User: What surface of the PKD/Chitinase domain-containing protein does this antibody Fv cover?

Target: MRKTSILILFLLSACGGGNYEPQANRAPVANAGPAQTVAAGTSIKLAGSGTDADQDIVLYSWTLTKPTGSSATLLNYHVATPTFFADLPGTYVATLVVNDGKLDSAPSSVTITAN

Starting binder: VH: EVQLVESGGGLVQPGGSLRLSCAASGFTFRHYPMNWVRQAPGKGLEWVGEILFKALNYTTHYAESVKGRFTISRDDSKNSLYLQMNSLKTEDTAVYYCARLDPVLYRRNQKRAERVPWGQGTTVTVSS VL: DIVMTQTPLSLSVTPGQPASISCKSSQSLFQEDDDNNLNWVLQKPGQSPQRLIYETSKRFSGVPDRFSGSGSGTDFTLKISRVEAEDVGVYYCMQQLKLYTFGQGTKLEIK

Modelled complex:
Amino acid sequence: MRKTSILILFLLSACGGGNYEPQANRAPVANAGPAQTVAAGTSIKLAGSGTDADQDIVLYSWTLTKPTGSSATLLNYHVATPTFFADLPGTYVATLVVNDGKLDSAPSSVTITAN
Amino acid sequence: EVQLVESGGGLVQPGGSLRLSCAASGFTFRHYPMNWVRQAPGKGLEWVGEILFKALNYTTHYAESVKGRFTISRDDSKNSLYLQMNSLKTEDTAVYYCARLDPVLYRRNQKRAERVPWGQGTTVTVSS
Amino acid sequence: DIVMTQTPLSLSVTPGQPASISCKSSQSLFQEDDDNNLNWVLQKPGQSPQRLIYETSKRFSGVPDRFSGSGSGTDFTLKISRVEAEDVGVYYCMQQLKLYTFGQGTKLEIK
């Protein structure tokens, strides 16, 4: 028997030890979409999205801050692309949170300027 | 197992006040919008209102029939939803349910959303 | 407010026969190429309501295949291909485009 197995001992020393922490459950990331400038009296479609490395996005939730005296409301504020009618000139701020079934995202806001 | 349990119903005179509670378990309560729905005796379902969650500043929405009189709140540390009812009218007589009405509860690897059960309801009677 | 109108309000069906329930909205539920804002809810006798159909035509988990939803715009339909005794109850449509509004309900009975 002429074979000597020398190579096995080096395989255990190739394991990189370190301070690498396992990836924790990551919150999803919301994006409320690009800012828009529009004429007052137009209907606006928001372009929200969410990403999560580990999970599908299962819920979108939006709020809308509107100018004083505005009657604007979000239509379908639990989808990625809700709409509202910008009835008055001024600044509207739409804020999105997404949920992946376990965690909320941080809020993402977008400004819609009506003139 | 998801569970919603309402309490606090009773008999109250017109103009009075009452506070309902809903205890939630079996899901991550703090991350989901919550709703109140009511059903008058022998009548259909009527949506009362929705409260969002902490990340959206607990924003609320109400049916026009209750706006200004009812207030929805929640305590995420107690997994509890509340309905404060003021200036009660006889037409507020109903069974009150807490429910999740959010459009989709979706799981990876499933094509269908899972149902979230409603509570059994608590009865509010407004009469002289 | 979006008003939801159901017809019929009461329906009596022989077991094994089909049933159909209509729901009409006062405003189109079609939104920017998205017509998924209509739901169906069932309340069985002596029970709390339970969600049945979401996004017009999608069944929740545990809902039998004999239930189907369809429609678009202002006109929506729930069909039961073969009615069974456990299908008895009151069926509500619910819109979710502008807050939430229920129809009046359709009582399904076995004759």

Reply: It covers a face of strands bearing Leu59, Ser61, Thr63 and Val97, plus loops around Leu75 to Val79 and Gly101 to Asp104. Binder residues carry H: or L: for the heavy or light chain, and target residues have no prefix. Numbering is sequential along each chain. All structures and outcomes here are computed, with none tested experimentally.

User: Is H:Y32N/H:P103F/L:L97F a gain or a loss for binding?

Reply: A large predicted loss. In the parent sequence, meaning the best design so far, H:Tyr32 rests on Leu59 and hydrogen-bonds to the Gly101 backbone, H:Pro103 meets His78, and L:Leu97 pairs backbones with Asn76. The mutant has no reliable modelled pose, so its contacts cannot explain the loss.

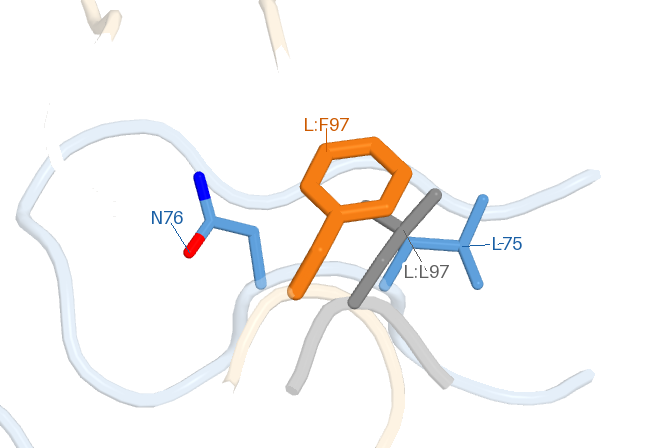
L:L97F is shown with Leu75 and Asn76, with the old side chain gray, the new one orange and target residues blue. In every panel, a dashed line is a polar contact in that particular model; the text goes by what most predictions agree on, which may be fewer bonds.

User: Any binding benefit from H:Y32N/L:N37W/L:L97F?

Reply: None, it is a predicted liability. H:Asn32 only grazes Leu59 and Gly101, losing tyrosine's packing and hydrogen bond. L:Trp37 trades a hydrogen bond to Asn76 for packing against Asn76 and Val79, while L:Phe97 adds Leu75. The added packing apparently cannot repay the losses.

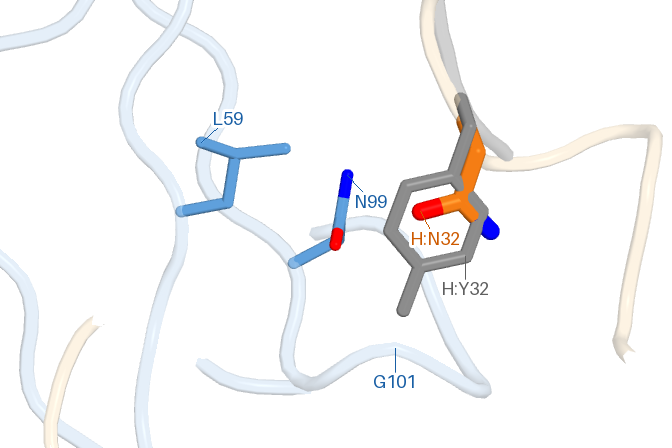
H:Y32N is shown with Leu59, Asn99 and Gly101.

User: Does H:P33M/H:F53Y/L:L99Q bind more tightly or more loosely than the parent sequence?

Reply: Far more loosely, by prediction. Originally H:Pro33 touches Leu59 and His78, H:Phe53 lies against Ser61, Val97 and Asp104, and L:Leu99 meets Tyr77. Extra length or polarity may disturb these contacts, but the mutant cannot be placed with confidence.

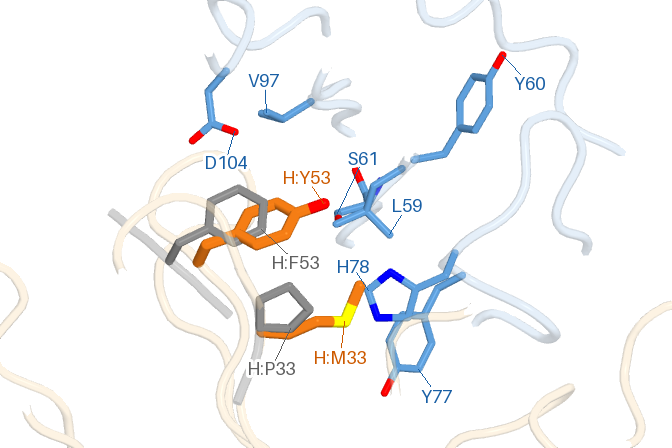
H:F53Y and H:P33M, laid onto the earlier pose, appear with Leu59, Ser61, His78, Val97 and Asp104.

User: Would H:Y32T/H:E50L/H:P103M be a gain or a loss?

Reply: A large computed loss, with no dependable pose. Leucine cannot reproduce the hydrogen bonds from H:Glu50 to Tyr77 and His78. That may matter, although the rings of H:Tyr32 and H:Pro103 disappear too.

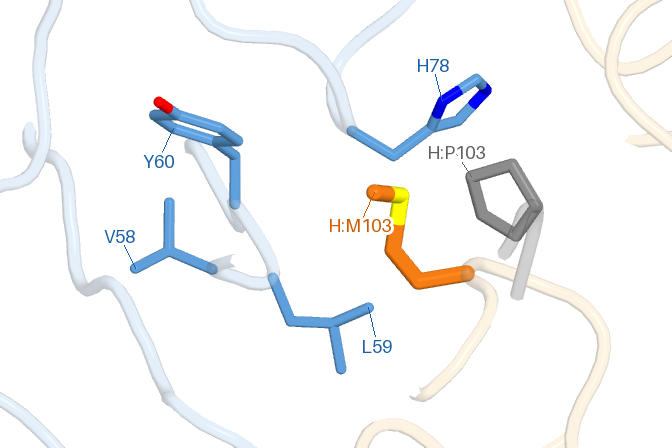
H:P103M is shown with Val58, Leu59, Tyr60 and His78.

User: True or false: H:L56I/L:Q31E/L:K98D boosts affinity.

Reply: False; predicted affinity falls sharply. H:Leu56 spans Ser61, Trp62, Thr63, Thr95 and Val97, whereas isoleucine, branching nearer the backbone, misses Thr95 and Val97. L:Glu31 turns packing against Thr83 into a hydrogen bond, and L:Asp98 keeps Leu75. H:Tyr32 also loses its bond to Gly101, which may compound the reduced strand coverage.

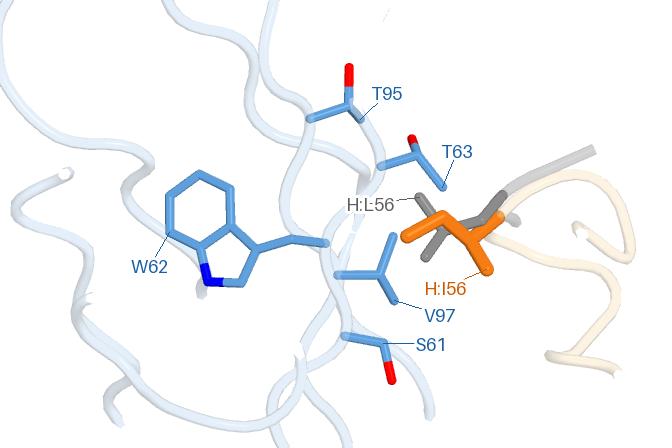
H:L56I is shown with Ser61, Trp62, Thr63, Thr95 and Val97.

User: Is H:A55V/L:E32R/L:L99I a gain or a loss, in your view?

Reply: A large loss in the predictions. H:Val55 keeps Val97 and adds Pro107, but its neighbour H:Leu56 loses Trp62 and Thr95. L:Ile99 lets go of Tyr77. L:Arg32 puts a positive charge beside Lys45 in place of a complementary glutamate, so repulsion plausibly contributes.

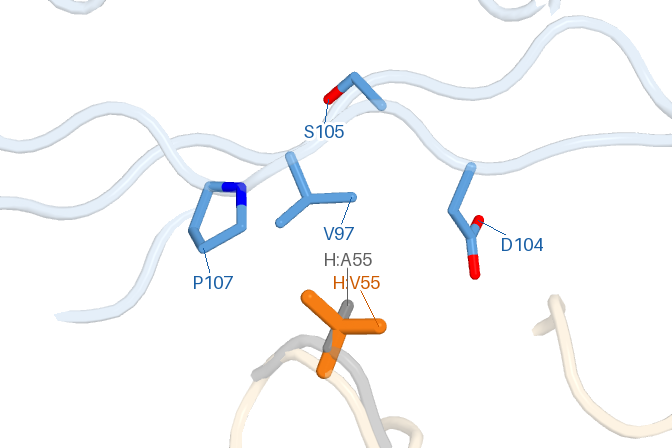
H:A55V is shown with Val97, Asp104, Ser105 and Pro107.

User: Any benefit from L:Q96T?

Reply: Yes, a predicted benefit, and this mutant becomes the parent sequence. Both glutamine and threonine merely brush Asn76, so the effect seems indirect. L:Gln31 now packs against and hydrogen-bonds to Asn76, and H:Leu105 reaches Leu59.

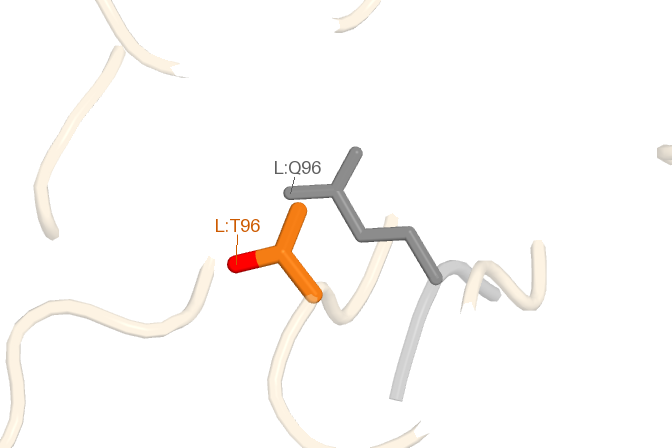
L:Q96T is shown with no target residue close enough to draw.

User: Does H:L52S/H:R108G/L:L97I bind more tightly or more loosely?

Reply: More loosely, as modelled. H:Ser52 gives up leucine's faint contacts, and L:Ile97 keeps the backbone bond to Asn76 without the packing. H:Gly108 gains a backbone bond to Asp56, where arginine only skims Gln55. The cost may lie partly elsewhere, as H:Tyr32 leaves Leu59 and H:Glu50 loses its Tyr77 packing and His78 bond.

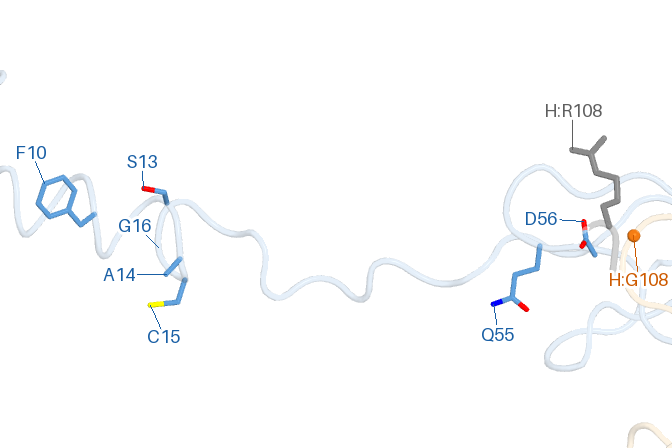
H:R108G is shown with target residues including Gln55 and Asp56.

User: Would L:N36Y be a gain or a loss?

Reply: Neither; predicted binding is about level, and the parent sequence stays. Neither side chain holds a steady target contact. H:Glu50 gains packing against His78, while the contacts of H:Leu105 with Leu59 and L:Gln31 with Asn76 lapse.

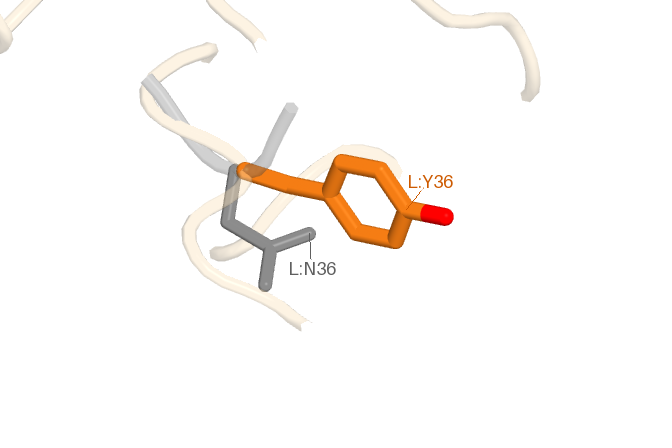
L:N36Y is shown with no target residue within drawing range.

User: True or false: H:Y32F/L:N36Y/L:L97Y raises affinity.

Reply: True, computed affinity rises, and all three mutations join the parent sequence. H:Phe32 keeps Leu59 and Gly101 and adds Asn99, suggesting that the hydroxyl is dispensable. L:Tyr36 now reaches Val79, and L:Tyr97 adds Leu75 while preserving the Asn76 contacts. H:Thr28 also bonds to the Lys102 backbone. Broader aromatic packing may explain the gain, but no mutation earns the credit alone.

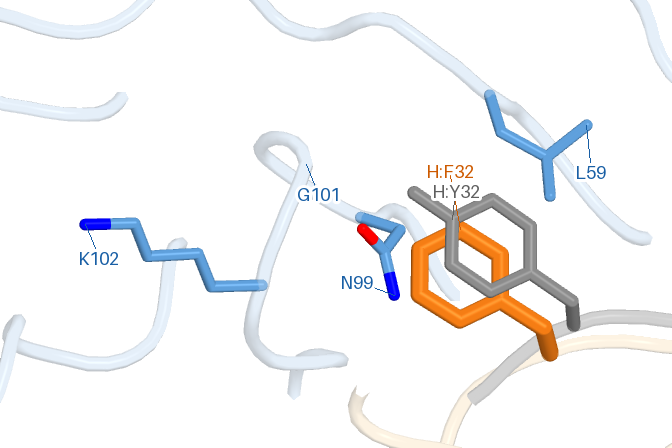
H:Y32F is shown with Leu59, Asn99, Gly101 and Lys102.

User: Do you see H:D102F/H:P103H/L:Y97V as a gain or a loss?

Reply: A large expected loss. H:Phe102 adds His78 to aspartate's Leu59 contact, but H:His103 loses proline's hold on His78, and H:Phe32 slips off Leu59 and Asn99. L:Val97 retains tyrosine's contacts, which hints that the trouble lies in the heavy chain.

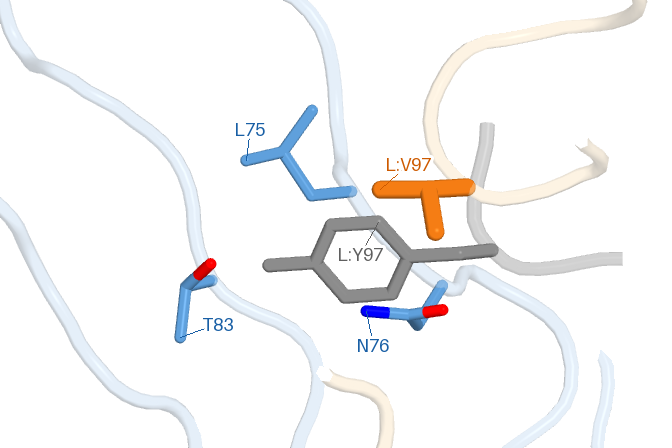
L:Y97V is shown with Leu75, Asn76 and Thr83.

User: Any binding benefit from H:F32N/H:P103V/L:T96K?

Reply: None; it is predicted to be a serious liability. H:Asn32 scarcely reaches the patch that phenylalanine covers, and H:Val103 loses His78 and only grazes Leu59. L:Lys96 brings a charge near Asn76, His78 and Val79 without firm contact. Lost ring packing is a likely contributor.

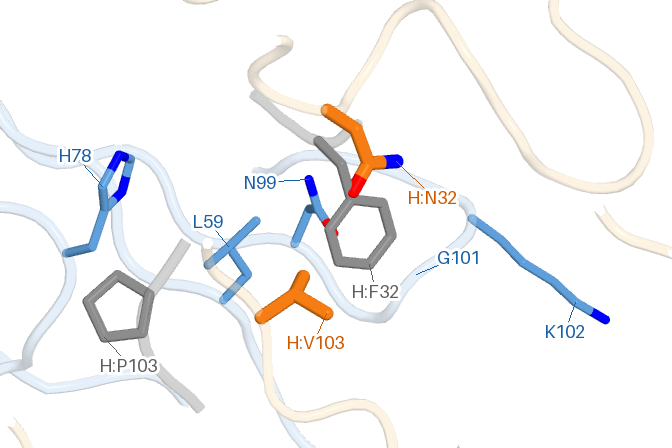
H:F32N and H:P103V appear with Leu59, His78, Asn99, Gly101 and Lys102.

User: Is binding tighter or looser with H:D102Y/L:N37D/L:Y97L?

Reply: Much looser, by prediction. L:Asp37 and L:Leu97 preserve their predecessors' contacts, and H:Tyr102 adds His78, so the mutated sites explain little. Elsewhere, H:Phe32 loses Leu59 and H:His31 loses its backbone bond to Asn99. The larger residue at H:102 may displace their loop.

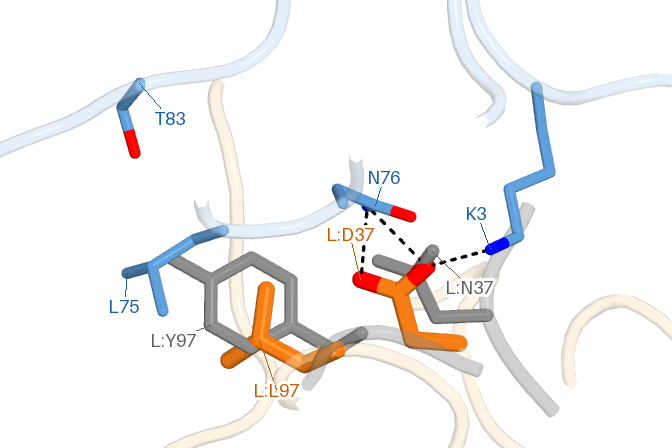
L:Y97L and L:N37D appear with Lys3, Leu75, Asn76 and Thr83.

User: Would H:L56T/H:D102E/L:K98I be a gain or a loss?

Reply: A large modelled loss. The smaller, more polar H:Thr56 retains only Thr63 from leucine's broad footprint. H:Glu102 adds His78 and L:Ile98 keeps Leu75, while H:His31 and H:Phe32 lose contacts with Asn99. Uncovering the strands probably contributes.

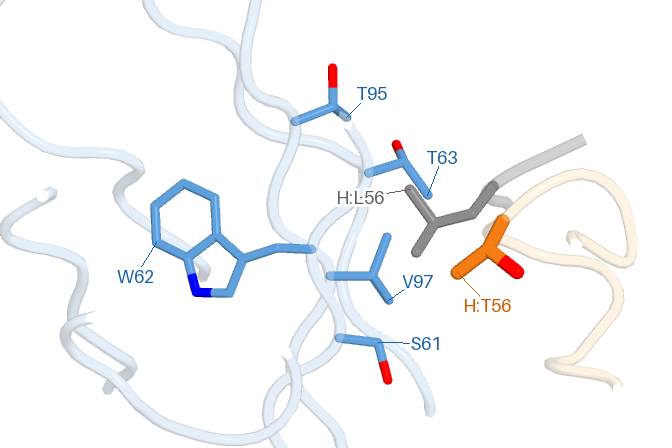
H:L56T is shown with Ser61, Trp62, Thr63, Thr95 and Val97.

User: True or false: H:T28P/H:V104S/L:K98N boosts affinity.

Reply: True, predicted affinity goes up, and these mutations are kept. H:Ser104 settles against Val58 and Leu59, where valine has no stable contact, and H:Pro103 gains Leu59. In exchange, H:Asp102 and H:Leu105 shed contacts along that strand, and H:Pro28 gives up threonine's bond to Lys102. L:Asn98 still meets Leu75. A smaller residue at H:104 may seat the loop better, though its effect is not isolated.

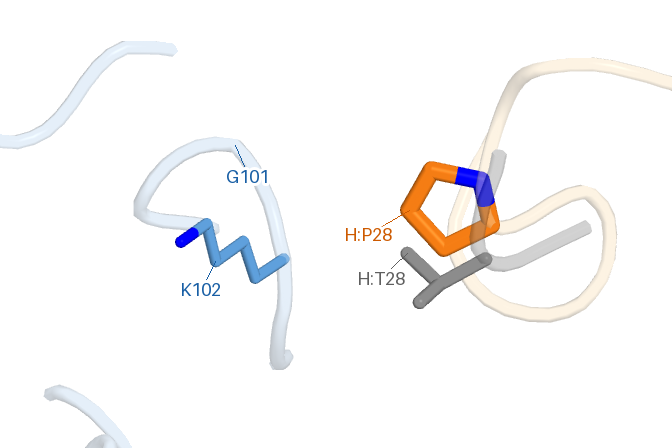
H:T28P is shown with Gly101 and Lys102.

User: Which design is best overall?

Reply: The one carrying H:T28P/H:Y32F/H:V104S/L:N36Y/L:Q96T/L:L97Y/L:K98N. It is predicted to bind far better than the start, with a confidently modelled interface.

Final binder: VH: EVQLVESGGGLVQPGGSLRLSCAASGFPFRHFPMNWVRQAPGKGLEWVGEILFKALNYTTHYAESVKGRFTISRDDSKNSLYLQMNSLKTEDTAVYYCARLDPSLYRRNQKRAERVPWGQGTTVTVSS VL: DIVMTQTPLSLSVTPGQPASISCKSSQSLFQEDDDYNLNWVLQKPGQSPQRLIYETSKRFSGVPDRFSGSGSGTDFTLKISRVEAEDVGVYYCMQTYNLYTFGQGTKLEIK

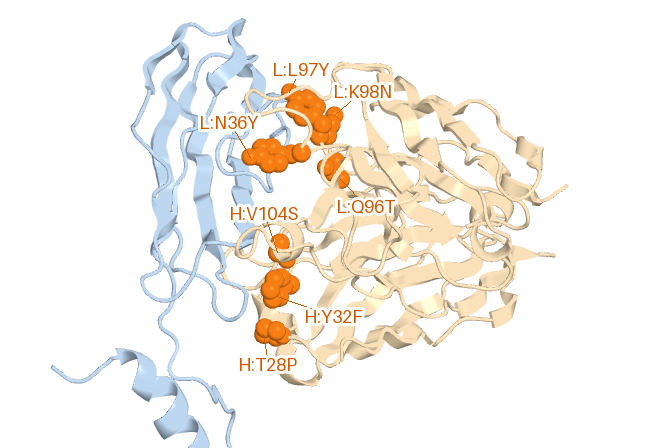
The final complex shows the target in pale blue and the binder in pale orange, with side chains that differ from the start as orange spheres.

User: What does this target want from a binder?

Reply: On the strands, the predictions favor nonpolar coverage: an aromatic ring at H:32 over Leu59 and Asn99, prolines at H:33 and H:103 against Leu59 and His78, and H:Phe53 and H:Leu56 reaching from Ser61 to Val97. A small residue at H:104 appears to suit Val58 and Leu59.

Around that core, they favor matched polar partners: H:Glu50 for Tyr77 and His78, H:His31 for Asp104, L:Asn37 for Asn76, and L:Glu32 in a salt bridge with Lys45. L:Tyr97 covers Leu75 while pairing backbones with Asn76, and L:Leu99 rests on Tyr77. Threonine at L:96 is the only gain traced to a single mutation.

They disfavor small polar residues at H:32, replacing H:Pro103 or H:Leu56, enlarging H:Asp102, and placing a positive charge beside Lys45, though each warning is inferred from combined mutations. Added contacts often accompany weaker predicted binding when the existing packing on Leu59 or the neighbouring strands is lost.